# Shaping a nanobody against a Corallococcus DUF5666 protein

A tyrosine on a β-strand sits in the middle of this binding site, with all three of the nanobody's complementarity-determining regions (CDRs) gathered around it. The target is a DUF5666 domain-containing protein from Corallococcus, and its sequence here may represent a single domain. All structures and binding outcomes below are computed predictions, not laboratory measurements.

Target sequence: MVDAIYTGMVYSVSSKEVVISDKGTHLPLEIGAGTRVLRDGKAISVTQLKEGEKVRAVVNLVGKSHTREIAVLTGAKARRAAGLR

Starting nanobody (VHH): QVQLQESGGGLVQAGGSLRLSCAASGSTSSIFFTGWYRQAPGKEREFVAGISWLGNTNYADSVKGRFTISRDNAKNTVYLQMNSLKPEDTAVYYCAVIPRGTVNFRLSDESSYSYWGQGTQVTVSS

The predicted pose of the binder on its target:
């Protein structure tokens, strides 16, 4: 089973859903009990995500999609994710 | 199912103000985003402004600084305050909704919106 990987900017945050945006396209990500949210490798609450933060999301596509992980991209990681370099 | 009813349109002189309302009924808890579109005669419908159920706002460049969108959750109503109106703002204004669960949507893409109001005319005279 292959996970999908998405990169985008946080558009909206609730305890059950994070919507990210990439080049104007919006993608809702379901947040469940097993969803990890990470900043600098450390677990944070989903509600600590802020609108405008760049994130990488890992989504399991088997059956109903569900989000395994959302990781905040900071500094050099965010720059590398935004471009080829 | 969501039903939308616009109100507040009318005739106003340039430089004036109007407030449009979009009242939602039906399955209003399923709304993710409410947007305003407008269509002038002979032109394509264009995005104006919108607001998500969490309060995120988006504006077309042509209306930034003049229009303000807001939401009254108790009334299931979204308001578009239109100030400093210009003749080029003359159009039929429609509200429309993107439901929760819509994937790969764009706020400025009409096909992302599942429910539409009937429209309200705004006419700005010189």
């Amino acid at each position: 089973m292959v996970d999908a990987i998405y990169t985008g900017m946080v558009y909206s945050v609730s305890s059950k859903e994070v919507v990210i945006s990439d080049k104007g396209t919006h993608l809702p990500l379901e947040i469940g009990a097993g969803t990890r949210v990470l900043r600098d490798g450390k677990a944070i609450s989903v509600t600590q995500l802020k609108e405008g933060e760049k994130v990488r999301a890992v989504v399991n596509l088997v059956g109903k999609s569900h989000t395994r992980e959302i990781a905040v991209l900071t500094g050099a990681k965010a720059r590398r994710a935004a471009g080829l370099r | 199912q969501v039903q939308l009813q616009e109100s507040g349109g009318g005739l106003v002189q340039a430089g004036g103000s109007l407030r449009l309302s979009c009242a939602a009924s039906g399955s209003t808890s399923s709304i993710f985003f409410t947007g305003w579109y407008r269509q002038a005669p002979g032109k394509e419908r264009e995005f104006v402004a919108g607001i998500s159920w969490l309060g995120n706002t988006n504006y077309a460049d042509s209306v930034k600084g003049r229009f303000t969108i807001s939401r009254d959750n108790a009334k299931n109503t979204v308001y578009l305050q239109m100030n400093s109106l210009k003749p080029e703002d003359t159009a039929v204004y429609y509200c429309a909704v993107i439901p929760r669960g819509t994937v790969n949507f764009r706020l400025s893409d009409e096909s992302s919106y599942s429910y539409w109001g009937q429209g309200t005319q705004v006419t700005v005279s010189s």

Numbering runs sequentially along each chain and follows no antibody scheme. The central tyrosine is the target's Tyr11. On one side of it, the binder's CDR2 reaches the target's Ser12, Ser14 and Glu51. On the other, CDR3 pairs backbone to backbone with the target's His26 and touches the loop at Lys23 and Gly24. Each round changes the binder and is compared with the current lead, the best design up to that point.

## Round 1: F32K/F33L/W53S

The binder's Phe32 in CDR1 rests on the target's Tyr11 and Val19, while Phe33 grazes Tyr11. Trp53 in CDR2 lies against the target's Ser14. Given F32K/F33L/W53S, the binder is predicted to bind far worse, and it has no reliable placement. Losing three aromatic side chains probably removes too much packing surface, though their separate costs are unknown.

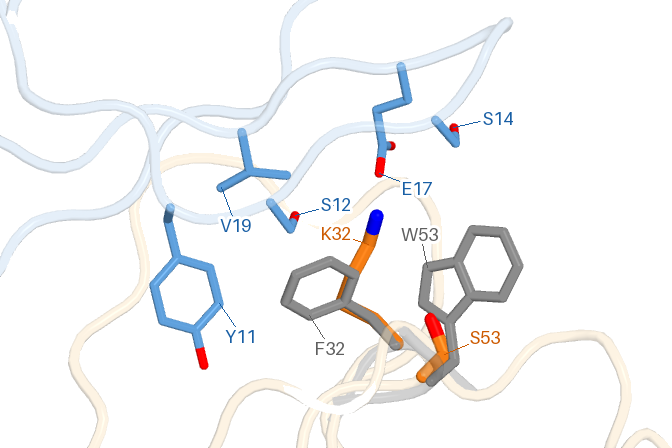
F32K and W53S, overlaid on the earlier pose near target Tyr11, Ser14 and Val19, with old side chains gray, new ones orange and target residues blue. The close-ups each come from a single predicted structure, whose polar contacts are dashed; the description keeps to bonds found in a majority of the models.

## Round 2: N104F

Asn104 in CDR3 lies on the target's Thr25 and makes a backbone hydrogen bond with His26. The predicted effect of N104F is an increase in binding, and it becomes the current lead. Phe104 keeps both contacts and also reaches the target's Tyr6 and Leu27. The ring probably covers a hydrophobic patch that the small, polar asparagine leaves unused.

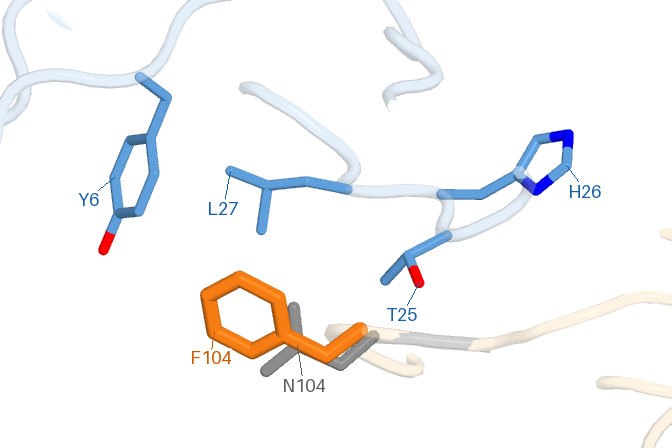
N104F beside target Tyr6, Thr25, His26 and Leu27.

## Round 3: F105W

The neighboring Phe105 packs against the target's His26 and hydrogen-bonds to it through the backbone. Checked in silico, F105W looks like a large downgrade, with no trustworthy pose. The larger indole may be hard to accommodate in this design, but the contacts do not establish a cause.

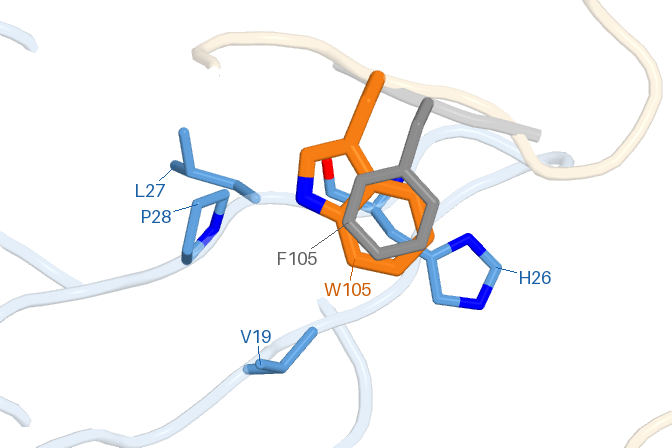
F105W with target Val19, His26, Leu27 and Pro28.

## Round 4: S52A

Ser52 in CDR2 only brushes the target's Tyr11. With S52A, the binder is predicted to bind worse. Ala52 does pack against Tyr11, so an added contact is no guarantee of improvement. The lost hydroxyl may help support the shape of CDR2.

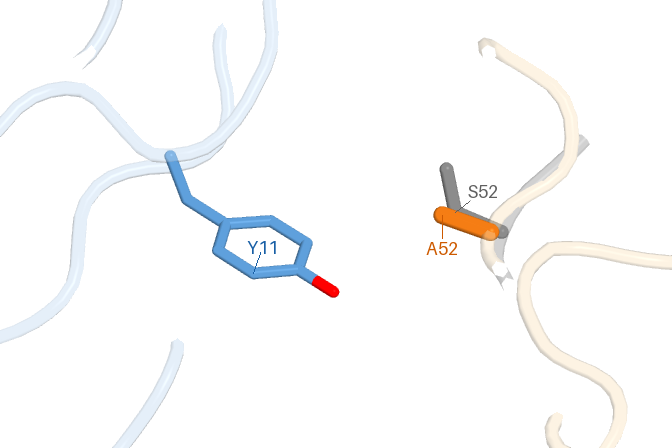
S52A next to target Tyr11.

## Round 5: L107Y

In the current lead, Leu107 of CDR3 leans on the target's His26. Predicted binding decreases sharply with L107Y, and the complex is no longer well defined. A long, rigid phenol may not fit where the branched leucine sits.

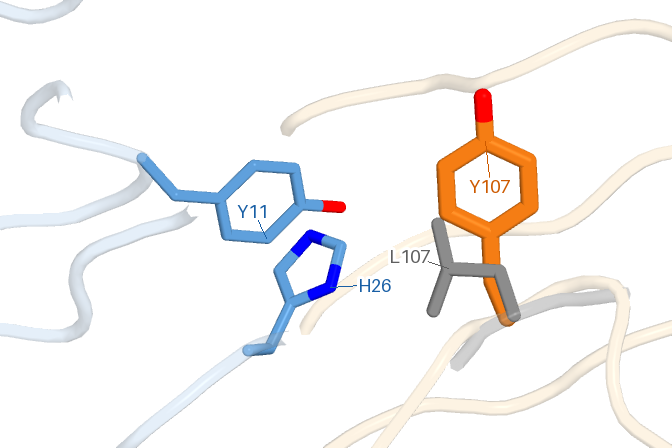
L107Y, overlaid on the earlier pose, near target Tyr11 and His26.

## Round 6: N56K/N58E/F105W

Asn56 in CDR2 packs on the target's Tyr11 and hydrogen-bonds to its backbone and to Glu51. Asn58 also hydrogen-bonds to Tyr11, and Phe105 lies against His26. In silico, N56K/N58E/F105W looks like an upgrade, and it becomes the current lead.

Lys56 gives up the backbone bond but stays on Tyr11 and forms a salt bridge with Glu51. Glu58 keeps its hydrogen bond and adds packing on Tyr11. Trp105 retains the bonds to His26 and touches both His26 and Tyr11, while the binder's Leu107 loses its packing on His26. Charge pairing and fuller coverage of the tyrosine plausibly help, but no single change can take the credit. Since F105W alone fares badly in round 3, its effect appears to depend on the accompanying changes.

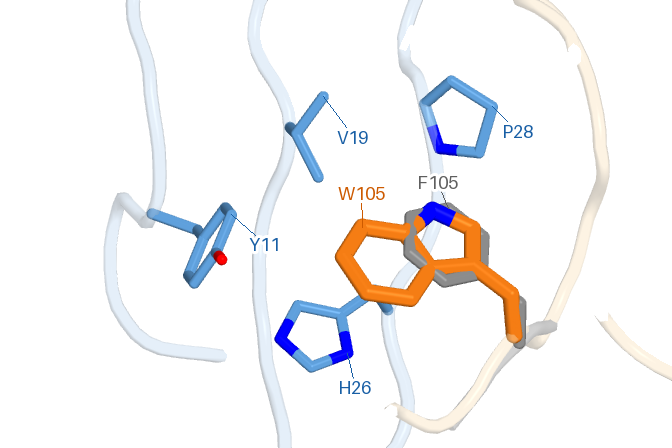
F105W among target Tyr11, Val19, His26 and Pro28.

## Round 7: E58I

The binder's Glu58 both packs against and hydrogen-bonds to the target's Tyr11. If given E58I, the binder is expected to bind much worse, and no dependable pose emerges. Asparagine and glutamate can each make that hydrogen bond, whereas isoleucine's side chain cannot, which suggests a need for a polar group.

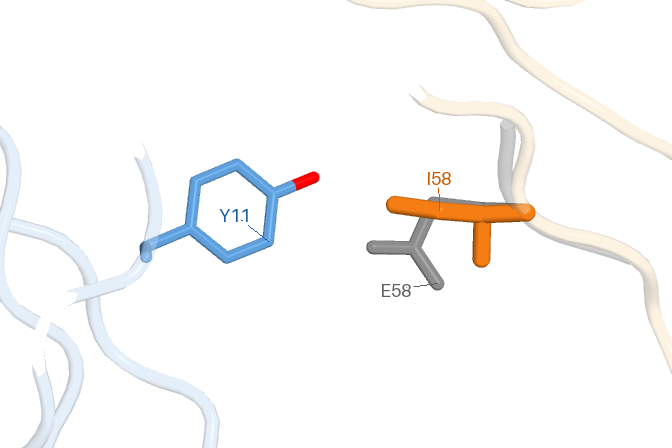
E58I, overlaid on the earlier pose, beside target Tyr11.

## Round 8: W53Y/L54Y/T102I

In CDR2, Trp53 rests on the target's Ser14 and Leu54 skims Ser12 through Ser14. Thr102 in CDR3 grazes the target's Pro28. The computed effect of W53Y/L54Y/T102I is a steep decrease in binding, with the binder's position left uncertain. The altered ring or the added bulk could be responsible, and this round cannot separate them.

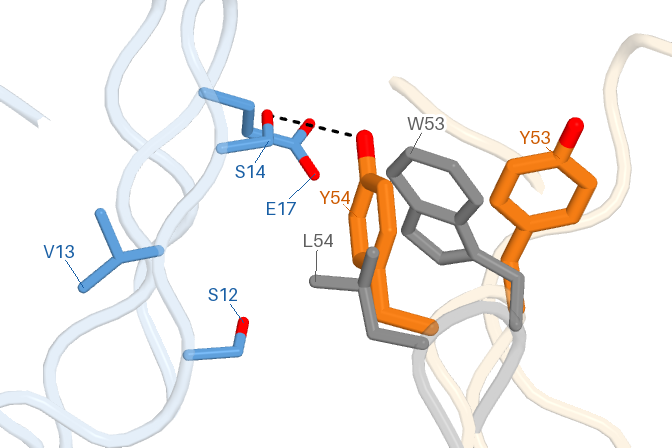
L54Y and W53Y near target Ser12, Val13, Ser14 and Glu17.

## Round 9: K56Y

The binder's Lys56 lies along the target's Tyr11 and pairs its charge with Glu51. Checked computationally, K56Y looks like a major downgrade and yields no credible pose. Tyrosine lacks the positive charge, and its stiff ring probably cannot reach Glu51 as lysine and asparagine do.

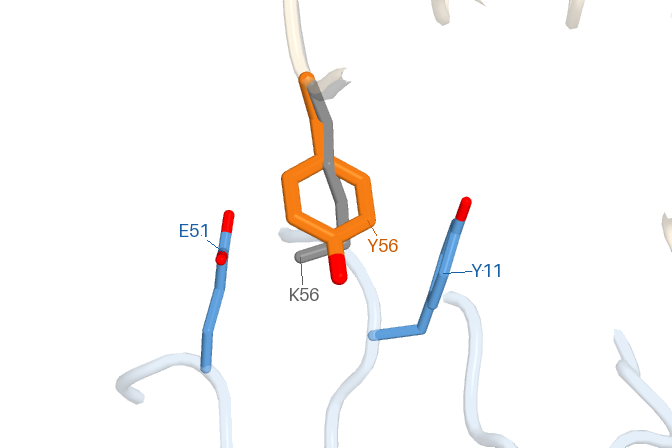
K56Y, overlaid on the earlier pose, with target Tyr11 and Glu51.

## Round 10: L54N

Leu54 in CDR2 makes only glancing contact with the target's Ser12, Val13 and Ser14. With L54N, the binder is predicted to bind about as well as before, so the current lead stays. Asn54 hydrogen-bonds to the target's Glu51, and the binder's Arg100 gains a salt bridge with the target's Glu17, but Glu58 no longer packs on Tyr11. These gains and losses may cancel.

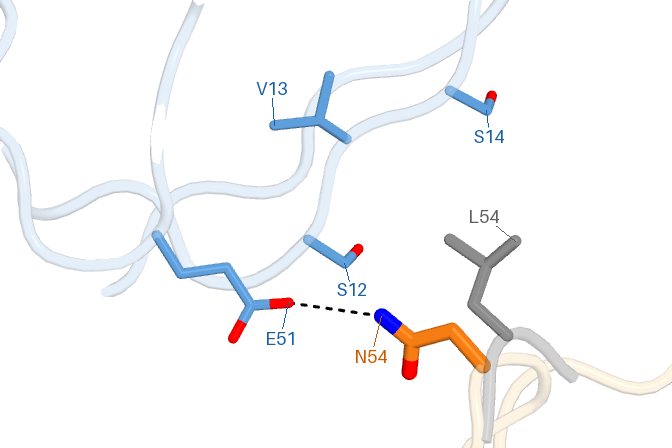
L54N with target Ser12, Val13, Ser14 and Glu51.

## Round 11: F32V/L54V

The binder's Phe32 covers the target's Tyr11 and Val19, while Leu54 skims Ser12 through Ser14. Predicted binding falls steeply with F32V/L54V. Val32 loses both packing partners and merely brushes the target's Glu17, whereas Val54 behaves much like leucine. The binder's Leu107 regains His26, but its Val103 no longer packs on the target's Leu27. The missing ring at 32 is the likelier cause, although it is not tested alone.

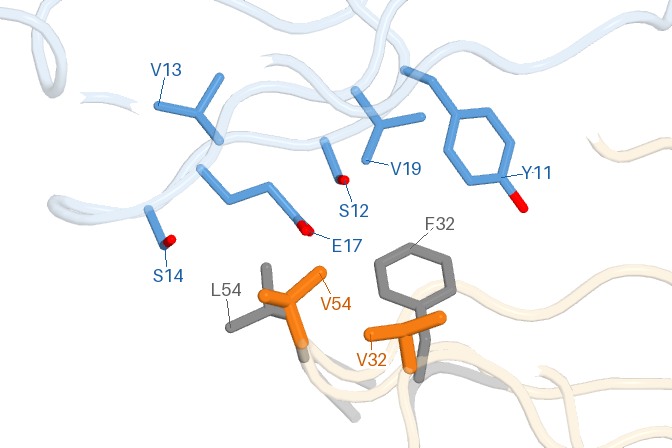
F32V and L54V near target Tyr11, Ser12, Ser14, Glu17 and Val19.

## Round 12: K56E/T102F/W105A

The binder's Lys56 contacts the target's Tyr11 and Glu51, Thr102 grazes Pro28, and Trp105 spans Tyr11 and His26. In silico, K56E/T102F/W105A looks like a severe downgrade, without a settled pose. Glutamate at 56 would be expected to repel Glu51, and alanine at 105 would leave a gap. Any of the three changes may contribute.

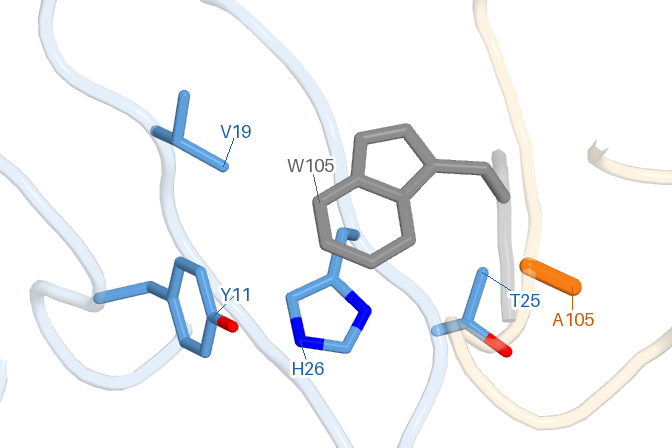
W105A, overlaid on the earlier pose, near target Tyr11, Val19, Thr25 and His26.

## Round 13: E58D/R100K/R106N

The binder's Glu58 engages the target's Tyr11, while Arg100 in CDR3 has no lasting contact. Arg106 packs on the target's Gly24 and Thr25 and hydrogen-bonds to Thr25 and the Lys23 backbone. Given E58D/R100K/R106N, the binder is expected to bind far worse, and its placement is unreliable. The shorter side chains at 58 and 106 may fall short of their partners despite remaining polar.

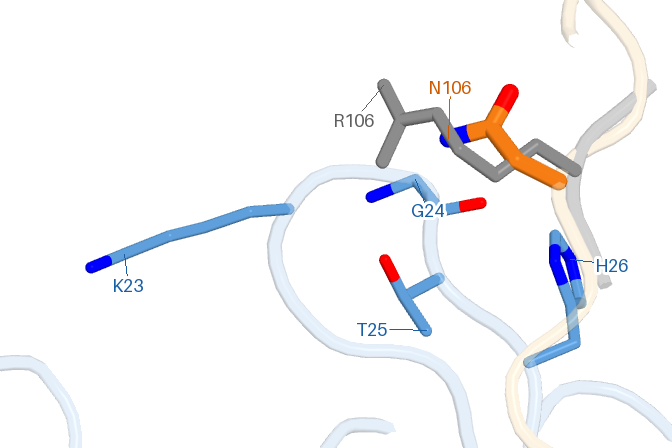
R106N beside target Lys23, Gly24, Thr25 and His26.

## Round 14: L54I/G101A/R106I

The binder's Leu54 skims the target's Ser12 through Ser14, Gly101 in CDR3 brushes Glu17 and Pro28, and Arg106 holds the Lys23 to Thr25 stretch. The predicted effect of L54I/G101A/R106I is a large decrease in binding, with no firm pose. Isoleucine cannot supply arginine's side-chain hydrogen bonds, and replacing glycine may also strain the loop.

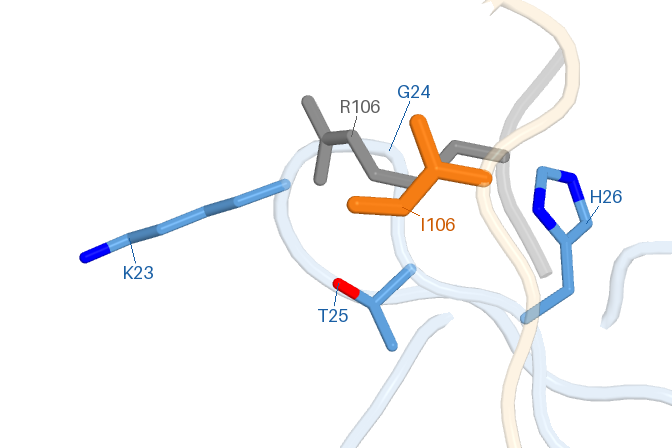
R106I with target Lys23, Gly24, Thr25 and His26.

## Round 15: L54P/R106L

This pair again alters the binder's Leu54, lightly touching the target's Ser12 through Ser14, and Arg106, bonded to Lys23 and Thr25. Checked in silico, L54P/R106L looks like a large step down, and the pose is uncertain. Every variant lacking Arg106 fares poorly, which suggests that its reach and hydrogen bonding matter. Each carries other changes, however, and here proline could distort CDR2.

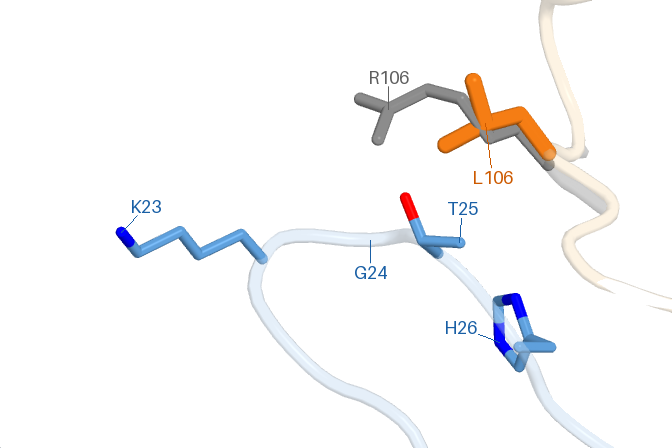
R106L near target Lys23, Gly24, Thr25 and His26.

## Round 16: T102A

Thr102 in CDR3 has only a faint contact with the target's Pro28. With T102A, the binder is predicted to bind much worse. Ala102 grazes Pro28 just as threonine does, so the contacts do not explain the loss. Threonine may help shape the loop, and its replacement could also matter in rounds 8 and 12.

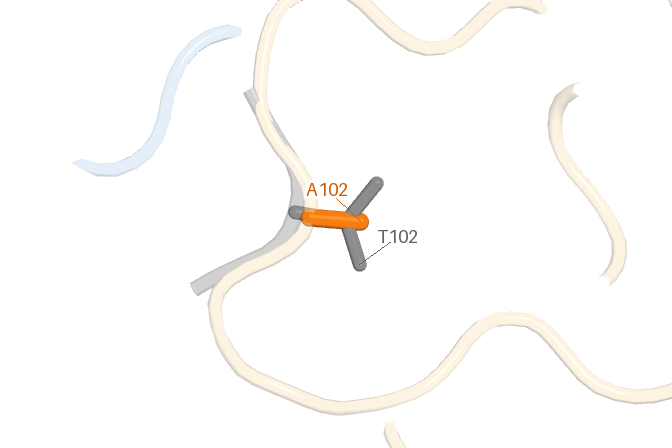
T102A, with no target residue close enough to be drawn.

## Round 17: K56S/F104D/W105P

The binder's Lys56 contacts the target's Tyr11 and Glu51, Phe104 covers Tyr6, Thr25 and Leu27, and Trp105 spans Tyr11 and His26. Computed binding drops sharply with K56S/F104D/W105P, and the binder adopts a different pose.

Ser56 now meets the target's Met9 and the backbones of its Gly52 and Lys54. Asp104 packs on and hydrogen-bonds to His26. Pro105 touches Tyr11 and His26, with hydrogen bonds from its backbone to Ser21 and His26. The backbone-to-backbone pairing is gone, perhaps partly because proline has no amide hydrogen. The new contacts apparently cannot replace that pairing, the salt bridge and the aromatic packing.

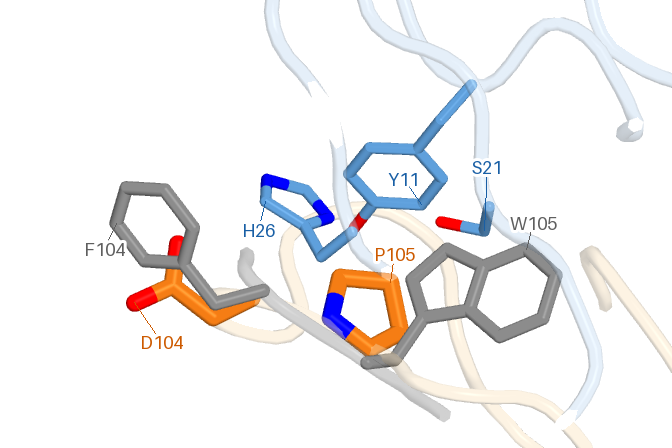
W105P and F104D near target Tyr11, Ser21 and His26, with the old binder overlaid on the new pose.

## Round 18: S52T/S108D

In the current lead, neither Ser52 in CDR2 nor Ser108 in CDR3 keeps a steady hold on the target. In silico, S52T/S108D looks like an upgrade, and it becomes the current lead. Thr52 packs on the target's Tyr11, the binder's Lys56 adds packing on Glu51, and Asp108 makes no lasting contact. Unlike alanine in round 4, threonine gains the Tyr11 contact while keeping a hydroxyl. That may explain the gain, though an indirect effect of Asp108 cannot be excluded.

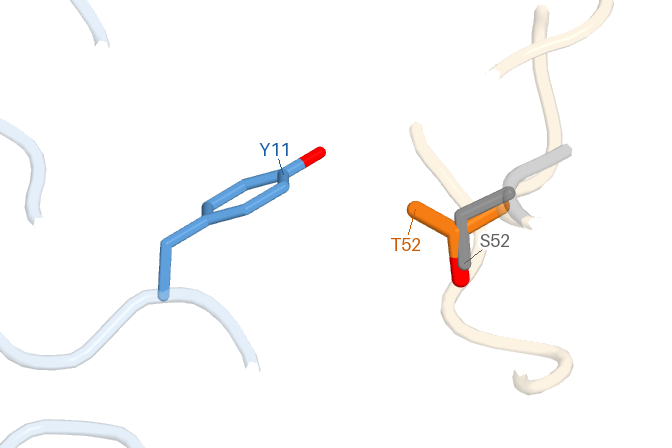
S52T against target Tyr11.

## The resulting design

The best design carries S52T/N56K/N58E/N104F/F105W/S108D. It is predicted to bind far better than the starting nanobody, and its interface is modelled with confidence.

Final sequence: QVQLQESGGGLVQAGGSLRLSCAASGSTSSIFFTGWYRQAPGKEREFVAGITWLGKTEYADSVKGRFTISRDNAKNTVYLQMNSLKPEDTAVYYCAVIPRGTVFWRLDDESSYSYWGQGTQVTVSS

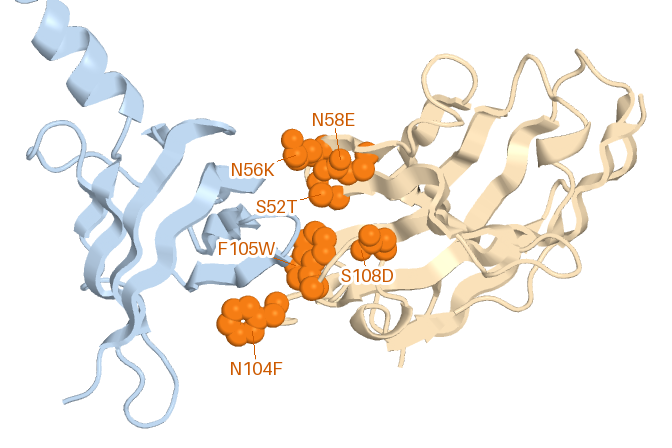
The whole final complex, with the target pale blue, the binder pale orange and the side chains that differ from the start as orange spheres.

## What this target wants from a binder

The predictions favor surrounding the target's Tyr11. The binder does this with aromatic rings at 32 and 105, a small hydroxyl-bearing residue at 52, a polar hydrogen-bonding side chain at 58, and a lysine at 56 that also pairs with the target's Glu51. Tryptophan at 105 is favored only alongside Lys56 and Glu58. The binder's Trp53 extends the interface to the target's Ser14.

In CDR3, the predictions favor backbone pairing between binder positions 104 and 105 and the target's His26. Hydrophobic side chains suit the adjoining surface, with the binder's Val103 on Leu27 and Pro28 and its Phe104 on Tyr6, Thr25 and Leu27. A long hydrogen-bond donor such as Arg106 appears to suit the target's Lys23 to Thr25 stretch.

The single changes that the predictions disfavor are alanine at 52 or 102, tyrosine at 56 or 107, and isoleucine at 58. Combined changes also argue, less directly, against removing the rings at 32, 104 and 105, placing a negative charge at 56, or replacing Arg106.